# Tuning a helical minibinder against the NarX histidine kinase domain

The surface covered by this binder was a long, mostly helical face of the histidine kinase domain of NarX, the nitrate/nitrite sensor of Escherichia coli. The binder was an 88-residue minibinder with three helices.

Target sequence: TIARELHDSIAQSLSCMKMQVSCLQMQGDALPESSRELLSQIRNELNASWAQLRELLTTFRLQLTEPGLRPALEASCEEYSAKFGFPVKLDYQLPPRLVPSHQAIHLLQIAREALSNALKHSQASEVVVTVAQNDNQVKLTVQDNGCGVPENAIRSNHYGMIIMRDRAQSLRGDCRVRRRESGGTEVVVTFIPEK

Starting binder sequence: GKAEIEEQKEKAEALFKEMREALKEYQEKFAGASLEEDPELLREMQELFEEHINELSDIMFKAYKAIDDNEDDLQAFKDMYQFFEDNV

Backbone model:
Amino acid sequence: TIARELHDSIAQSLSCMKMQVSCLQMQGDALPESSRELLSQIRNELNASWAQLRELLTTFRLQLTEPGLRPALEASCEEYSAKFGFPVKLDYQLPPRLVPSHQAIHLLQIAREALSNALKHSQASEVVVTVAQNDNQVKLTVQDNGCGVPENAIRSNHYGMIIMRDRAQSLRGDCRVRRRESGGTEVVVTFIPEK
Amino acid sequence: GKAEIEEQKEKAEALFKEMREALKEYQEKFAGASLEEDPELLREMQELFEEHINELSDIMFKAYKAIDDNEDDLQAFKDMYQFFEDNV
């Protein structure tokens, strides 16, 4: 029924709970700090759980398309091309299905975070995403020709670097961010694809 | 094969039912404004989501690994994706 459909999905339940928490937060202008903190933590957990469920669906969808990682990267590059106002170039050199979906999702999210950082901070006129295989390793790079990430931001894990490094750890790989000699920023991810 | 993929779908269905039942209980606690009186609620929610989402991911992965290169297996996997999309 319509009522059943509105309450059957996990996403609908989480959305309802987020609204209930918001209502409690609004009623509690005079709430103690400990109570406001608990409500905030619950809201953060609901948001995190929804993000994880969305990621699960994206991972599943990556397995439906052939080759799943390539079309997803193409779509992300098209999305960011519109935001930049110039084409983001994609150089995809991997054979089909080399990267399984449970790794592909992490790689996709690193690429998107790197593109987001370039959009926000680089003032670039050229952005290139490259995905290639070297021996048994997969290497993804996101390069821009902008002003370059400040060296102190690299050391302090600003610009989403914690997120990218956590994703690389899930790949059992490595993620590096550095200034390019030619100008701009380079994000490099390397990992060994699982069988 | 198809049978293996359908087995994983049945496991996912059971997990979605468990998640919906638990979330309905949490919704009742939120409506009753008892969140502030139950300090374990946050930890219970975190454990529920972590455990069940990890199991759903494992189920999806096992179903994917069970695909042989044939139309029946591909369709069964596609049906499973639609099932996930409808329940998530």

All structures and binding effects here were computed, not measured. In each round, a script made one or more substitutions in the parent, meaning the best design so far. Target residues are labelled as such, and all others belong to the binder.

## Round 1: F49→T and V88→Y

F49 sat in helix 2 and V88 at the C-terminus. The starting design had no reliable placement on NarX, so neither had assignable contacts. Per the model, binding after F49→T and V88→Y moved downward relative to the parent.

The variant could not be placed reliably either, leaving no structural explanation. The starting design remained the parent.

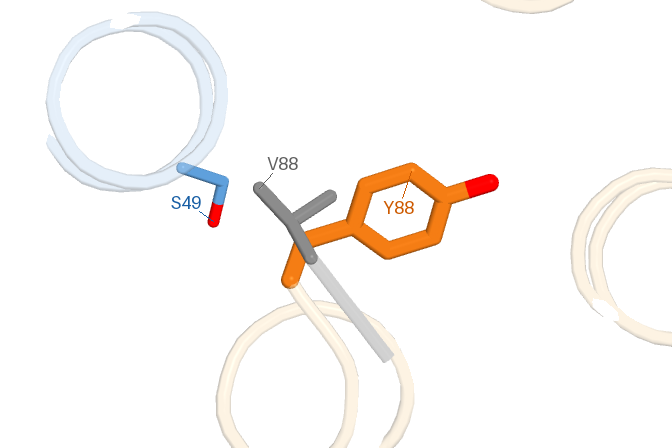
V88→Y near target S49, with the old binder laid onto the new pose, the old side chain in gray, the new one in orange and the target in blue. Throughout, dashed lines are the polar contacts of just the one model drawn; the description keeps to bonds found in a majority of the models.

## Round 2: P39→V

P39 lay early in helix 2, and its contacts were likewise unknown. Introduced into this binder, P39→V was a large improvement for predicted binding.

The complex now had a well-defined pose, with V39 against target L38 and L39. Valine probably supplied a compact hydrophobic partner for these leucines, and removing proline may also have changed the local backbone. The substitution was carried forward.

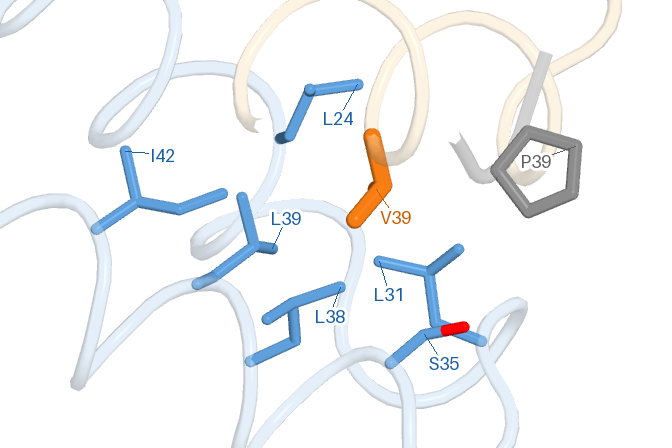
P39→V among target L24, L31, S35, L38, L39 and I42, with the old binder laid onto the new pose.

## Round 3: Y81→Q and N87→I

In helix 3, Y81 lay against target F60, R61 and L64 and hydrogen-bonded to that arginine. N87 shared a backbone hydrogen bond with target I10. The variant carrying Y81→Q and N87→I was predicted to engage the target less strongly than the parent did.

Q81 hydrogen-bonded to the target backbone but lost target L64, while I87 met target A3 and H7. The pose shifted, separating F49 from target I10 and M17. Losing the aromatic ring may have loosened the interface, though either substitution could have caused the shift. Neither was kept.

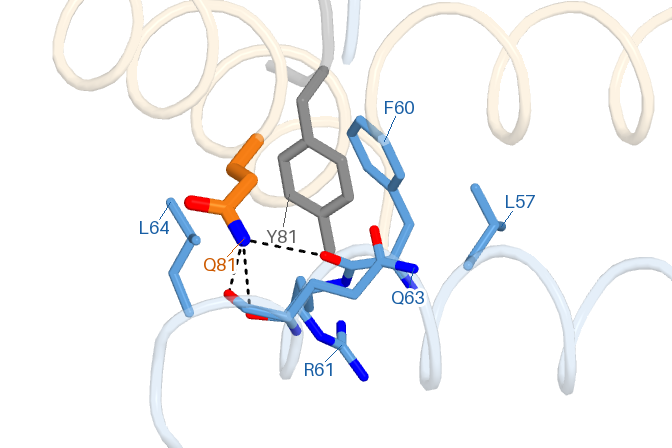
Y81→Q beside target L57, F60, R61, Q63 and L64.

## Round 4: N54→H

N54, in helix 2, hydrogen-bonded to target Q52. In silico, N54→H left affinity about where it was.

Histidine only grazed target Q52, but salt bridges appeared from R20 to target D8 and from R43 to target E45. The lost bond was perhaps worth little, or was offset by these gains. The parent stayed.

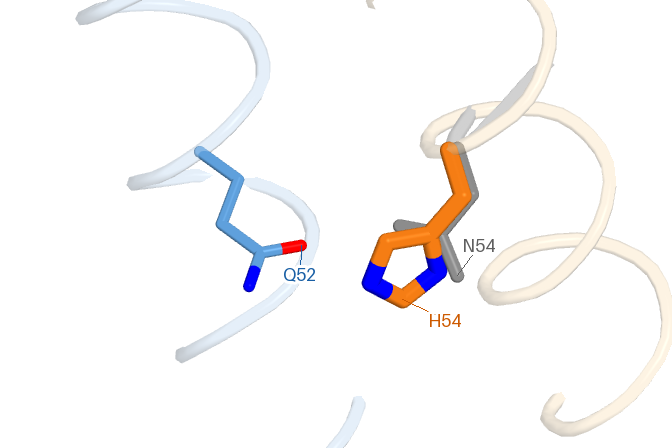
N54→H next to target Q52.

## Round 5: R43→F, F84→V and N87→L

R43 in helix 2 rested on target L38 and I42. In helix 3, F84 brushed target L56 and L57, and N87 made its backbone bond to target I10. Within the binder, the three substitutions did not appreciably alter computed affinity.

F43 covered the same two residues, V84 remained marginal, and L87 retained the backbone bond, which needs no particular side chain. These preserved roles may explain the tie, which came despite the loss of polar links from Y81 and E85 to target R61. The set was not adopted.

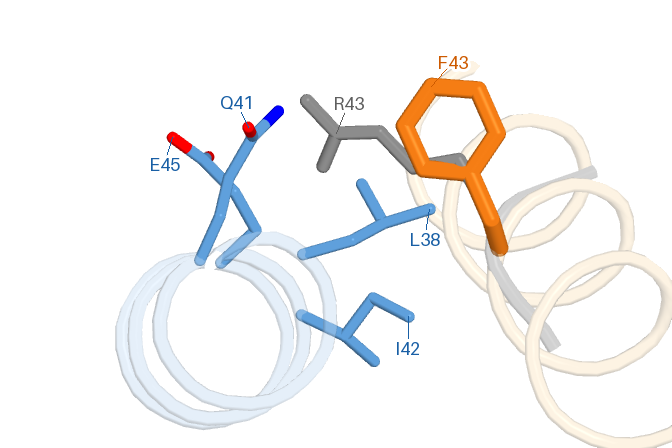
R43→F beside target L38, Q41, I42 and E45.

## Round 6: Q46→A, F49→Y and Y81→L

In helix 2, Q46 touched target I42, E45 and L46, and F49 touched target I10, S13, L14 and M17. Y81 occupied its site around target F60. Modelled together, the three substitutions appeared to impair binding.

A46 reached only target L46, Y49 extended toward target L46 and S49, and L81 stayed on its patch without the hydrogen bond to target R61. That bond had also vanished in round 5 without a net penalty, making the missing ring at 81 a likelier suspect, although it was not tested alone. The parent was retained.

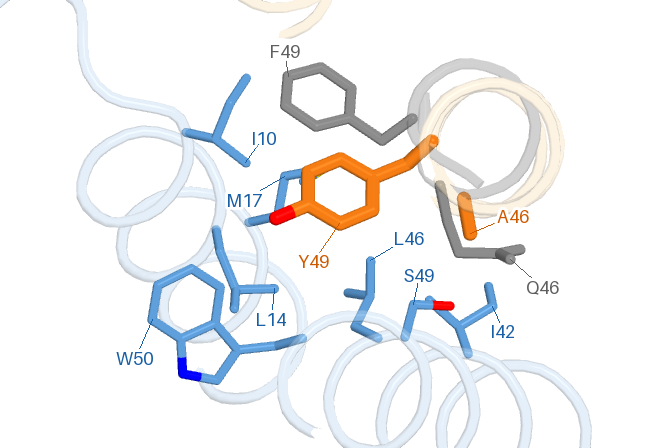
F49→Y and Q46→A among target I10, L14, M17, I42, L46, S49 and W50.

## Round 7: L23→H and Q46→A

L23 in helix 1 contacted target S13, while Q46 lay across target I42, E45 and L46. Per the model, binding after L23→H and Q46→A moved upward.

H23 reached target C16 as well as S13, and A46 kept only target L46. Elsewhere, Y26 met target M17, binder Q27 hydrogen-bonded to target Q20, and E50 no longer sat close to the like-charged target E45. Histidine may have suited the partly polar site, and alanine may have let the helices settle, but their contributions could not be separated. Both were carried forward.

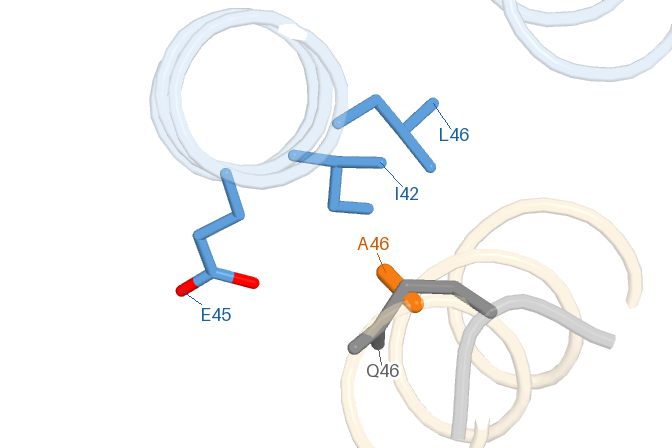
Q46→A facing target I42, E45 and L46.

## Round 8: V39→F

V39 was nestled against target L38 and L39. In silico, V39→F lowered affinity for the target.

The ring added contacts with target L24 and S35, but F30 and D38 lost target L24, and E36 lost target P32. The larger side chain probably crowded its neighbours off the surface, gaining contacts at their expense. Valine stayed.

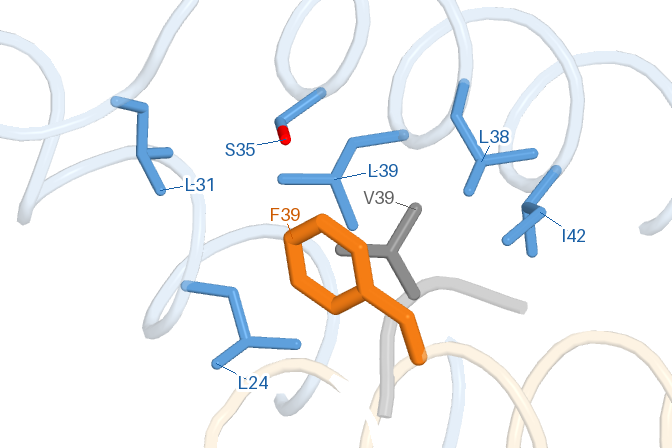
V39→F among target L24, L31, S35, L38, L39 and I42.

## Round 9: A46→L, F49→Y and V88→I

A46 touched target L46, and F49 touched target S13, L14 and M17. V88 lay against target W50, L53 and L57, with backbone bonds to target I10 and A11. Introduced together, the three substitutions were a neutral change for predicted binding.

The new leucine added target I42 and E45, Y49 hydrogen-bonded to target S13, and I88 kept the backbone bonds but lost target W50. E50 again approached target E45, so gains and losses plausibly cancelled. The parent was unchanged.

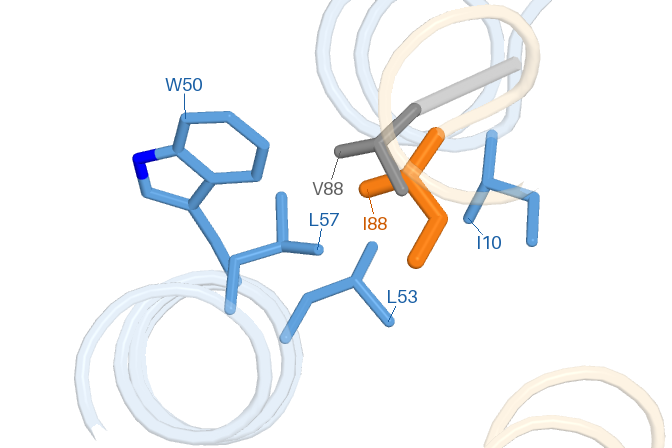
V88→I beside target I10, W50, L53 and L57.

## Round 10: Y26→W and Y64→W

Y26 in helix 1 contacted target M17 and hydrogen-bonded to target Q20. Y64 in helix 2 contacted target F60, S101, H102 and I105 and hydrogen-bonded to target Q63. The double-tryptophan variant was predicted to engage the target about as strongly as the parent did.

W26 covered target C16, M17 and Q20, while W64 kept most of the old contacts and bonded to the backbone of target S101. Both sites apparently had room for a larger aromatic, with no net benefit. The tyrosines stayed.

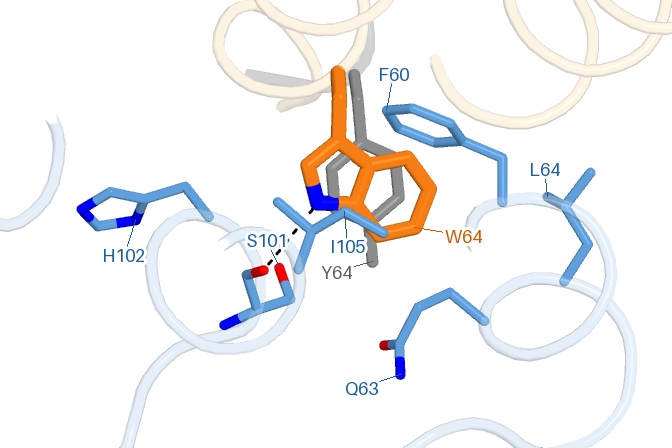
Y64→W among target F60, Q63, L64, S101, H102 and I105.

## Round 11: H23→N and L42→M

H23 touched target S13 and C16, and L42 in helix 2 spanned target M17, Q20, V21 and I42. Within the binder, H23→N with L42→M decreased computed affinity.

N23 hydrogen-bonded to target S13 but lost target C16, and M42 held only target Q20 and V21. Farther away, F61 lost target I105 and H106. Branched leucine may have filled its site better than flexible methionine, though the smaller residue at 23 could also have been responsible. Both substitutions were dropped.

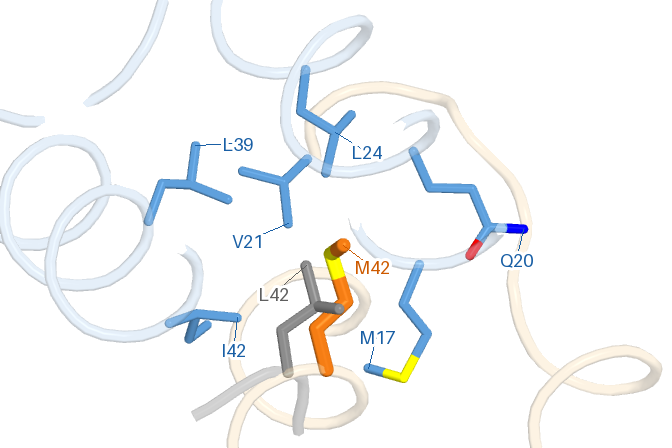
L42→M among target M17, Q20, V21, L24, L39 and I42.

## Round 12: H23→F, R43→K and Y64→F

H23 sat on target S13 and C16, R43 on target L38 and I42, and Y64 around target F60 and I105, with its bond to target Q63. Modelled together, the three substitutions appeared to impair binding severely.

No trustworthy pose remained, so contacts could not explain the drop. Both phenylalanines removed hydrogen-bonding groups beside polar target residues, which may have mattered, but lysine could not be excluded as a cause. The parent stood.

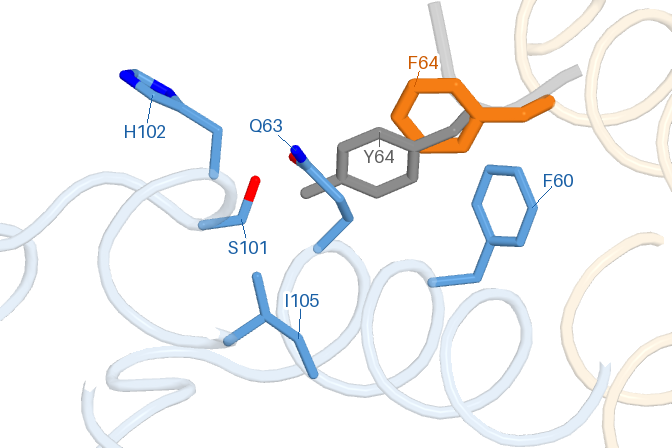
Y64→F with target F60, Q63, S101, H102 and I105.

## Round 13: D38→Q, E50→H and K65→A

All three positions lay in helix 2. D38 touched target L24, E50 just reached target S49, and K65 touched target H102. Per the model, binding after these substitutions moved upward relative to the parent.

Q38 kept target L24, H50 hydrogen-bonded to target S49 and lay against target Y159, and A65 made no lasting contact. Histidine offered a plausible explanation, since it added interactions and removed a negative charge near target E45. No variant isolated it, however, and all three were carried forward.

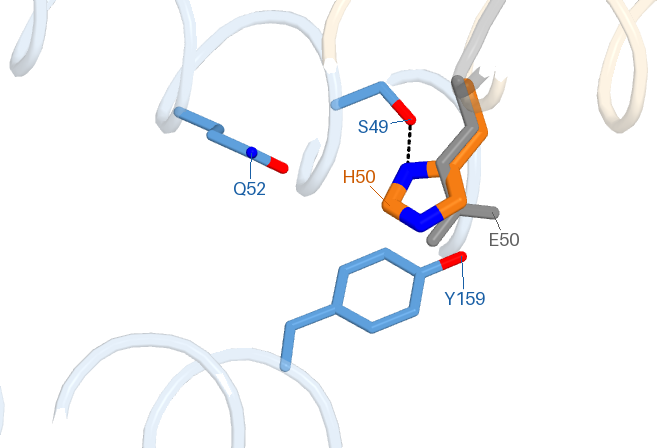
E50→H near target S49, Q52 and Y159.

## Round 14: F30→I, L35→Q and L56→Y

F30 in helix 1 covered target Q20 and L24. In helix 2, L35 touched target Q27 and L31, and binder L56 skimmed target I10, L53 and L56. In silico, the three substitutions left affinity essentially unaltered.

I30 scarcely reached target Q20, Q35 moved to target L24, and Y56 settled on target I10. Firmer contact at 56 may have balanced the losses, or these positions may have contributed little. None was kept.

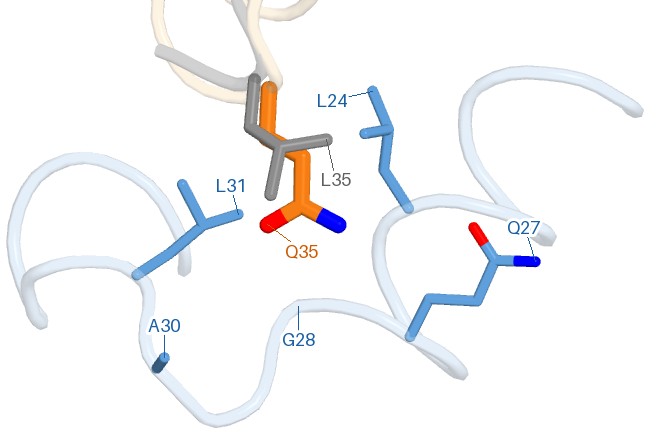
L35→Q near target L24, Q27, G28, A30 and L31.

## Round 15: F30→R

F30 lay against target Q20 and L24 in the parent. Within the binder, F30→R made no clear difference to predicted affinity.

Arginine retained target Q20 and gave up target L24, while H23 gained a hydrogen bond to target S13. Together with round 14, this suggested that position 30 did not need an aromatic ring. The parent stayed.

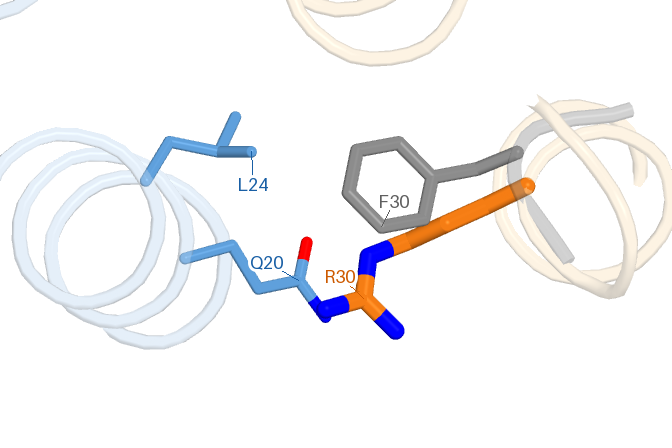
F30→R beside target Q20 and L24.

## The final design and what NarX wanted from it

The best design came from round 13 and carried L23→H, D38→Q, P39→V, Q46→A, E50→H and K65→A. Its predicted binding was far better than that of the start, with a confidently modelled interface.

Final binder sequence: GKAEIEEQKEKAEALFKEMREAHKEYQEKFAGASLEEQVELLREMAELFHEHINELSDIMFKAYAAIDDNEDDLQAFKDMYQFFEDNV

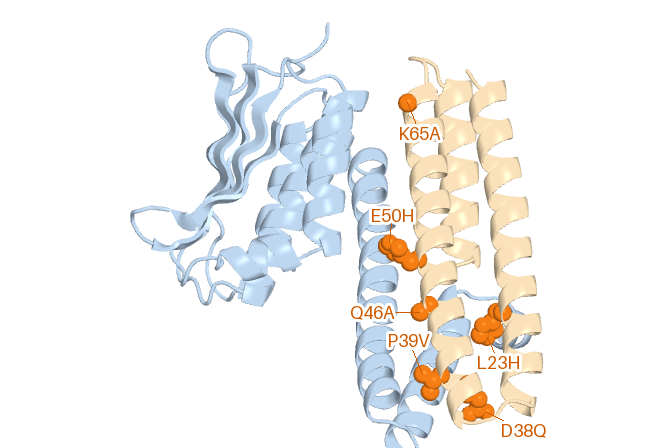
The whole final complex, with the target in pale blue, the binder in pale orange and side chains that differ from the start as orange spheres.

The predictions favored a hydrophobic stripe along helix 2, with V39 on target L38 and L39, L42 between target M17, V21 and I42, and F49 on target I10, L14 and L46. The aromatic residues F61, Y64, F77 and Y81 surrounded target F60, although 61 and 77 were never varied. At the C-terminus, residues 87 and 88 held target I10 through backbone hydrogen bonds.

The clearest preference was for compact valine at 39, over both proline and phenylalanine. Grouped substitutions pointed more tentatively to histidine at 23 and 50, each beside a target serine, along with leucine at 42, tyrosine or tryptophan at 64, and tyrosine at 81. Positions 30, 46 and 54 tolerated other side chains.

The predictions argued against extra bulk at 39 and, less certainly, against removing the ring at 81 or stripping the polar groups from 23 and 64 together. They favored side chains that fitted their own sites while leaving their neighbours on the target.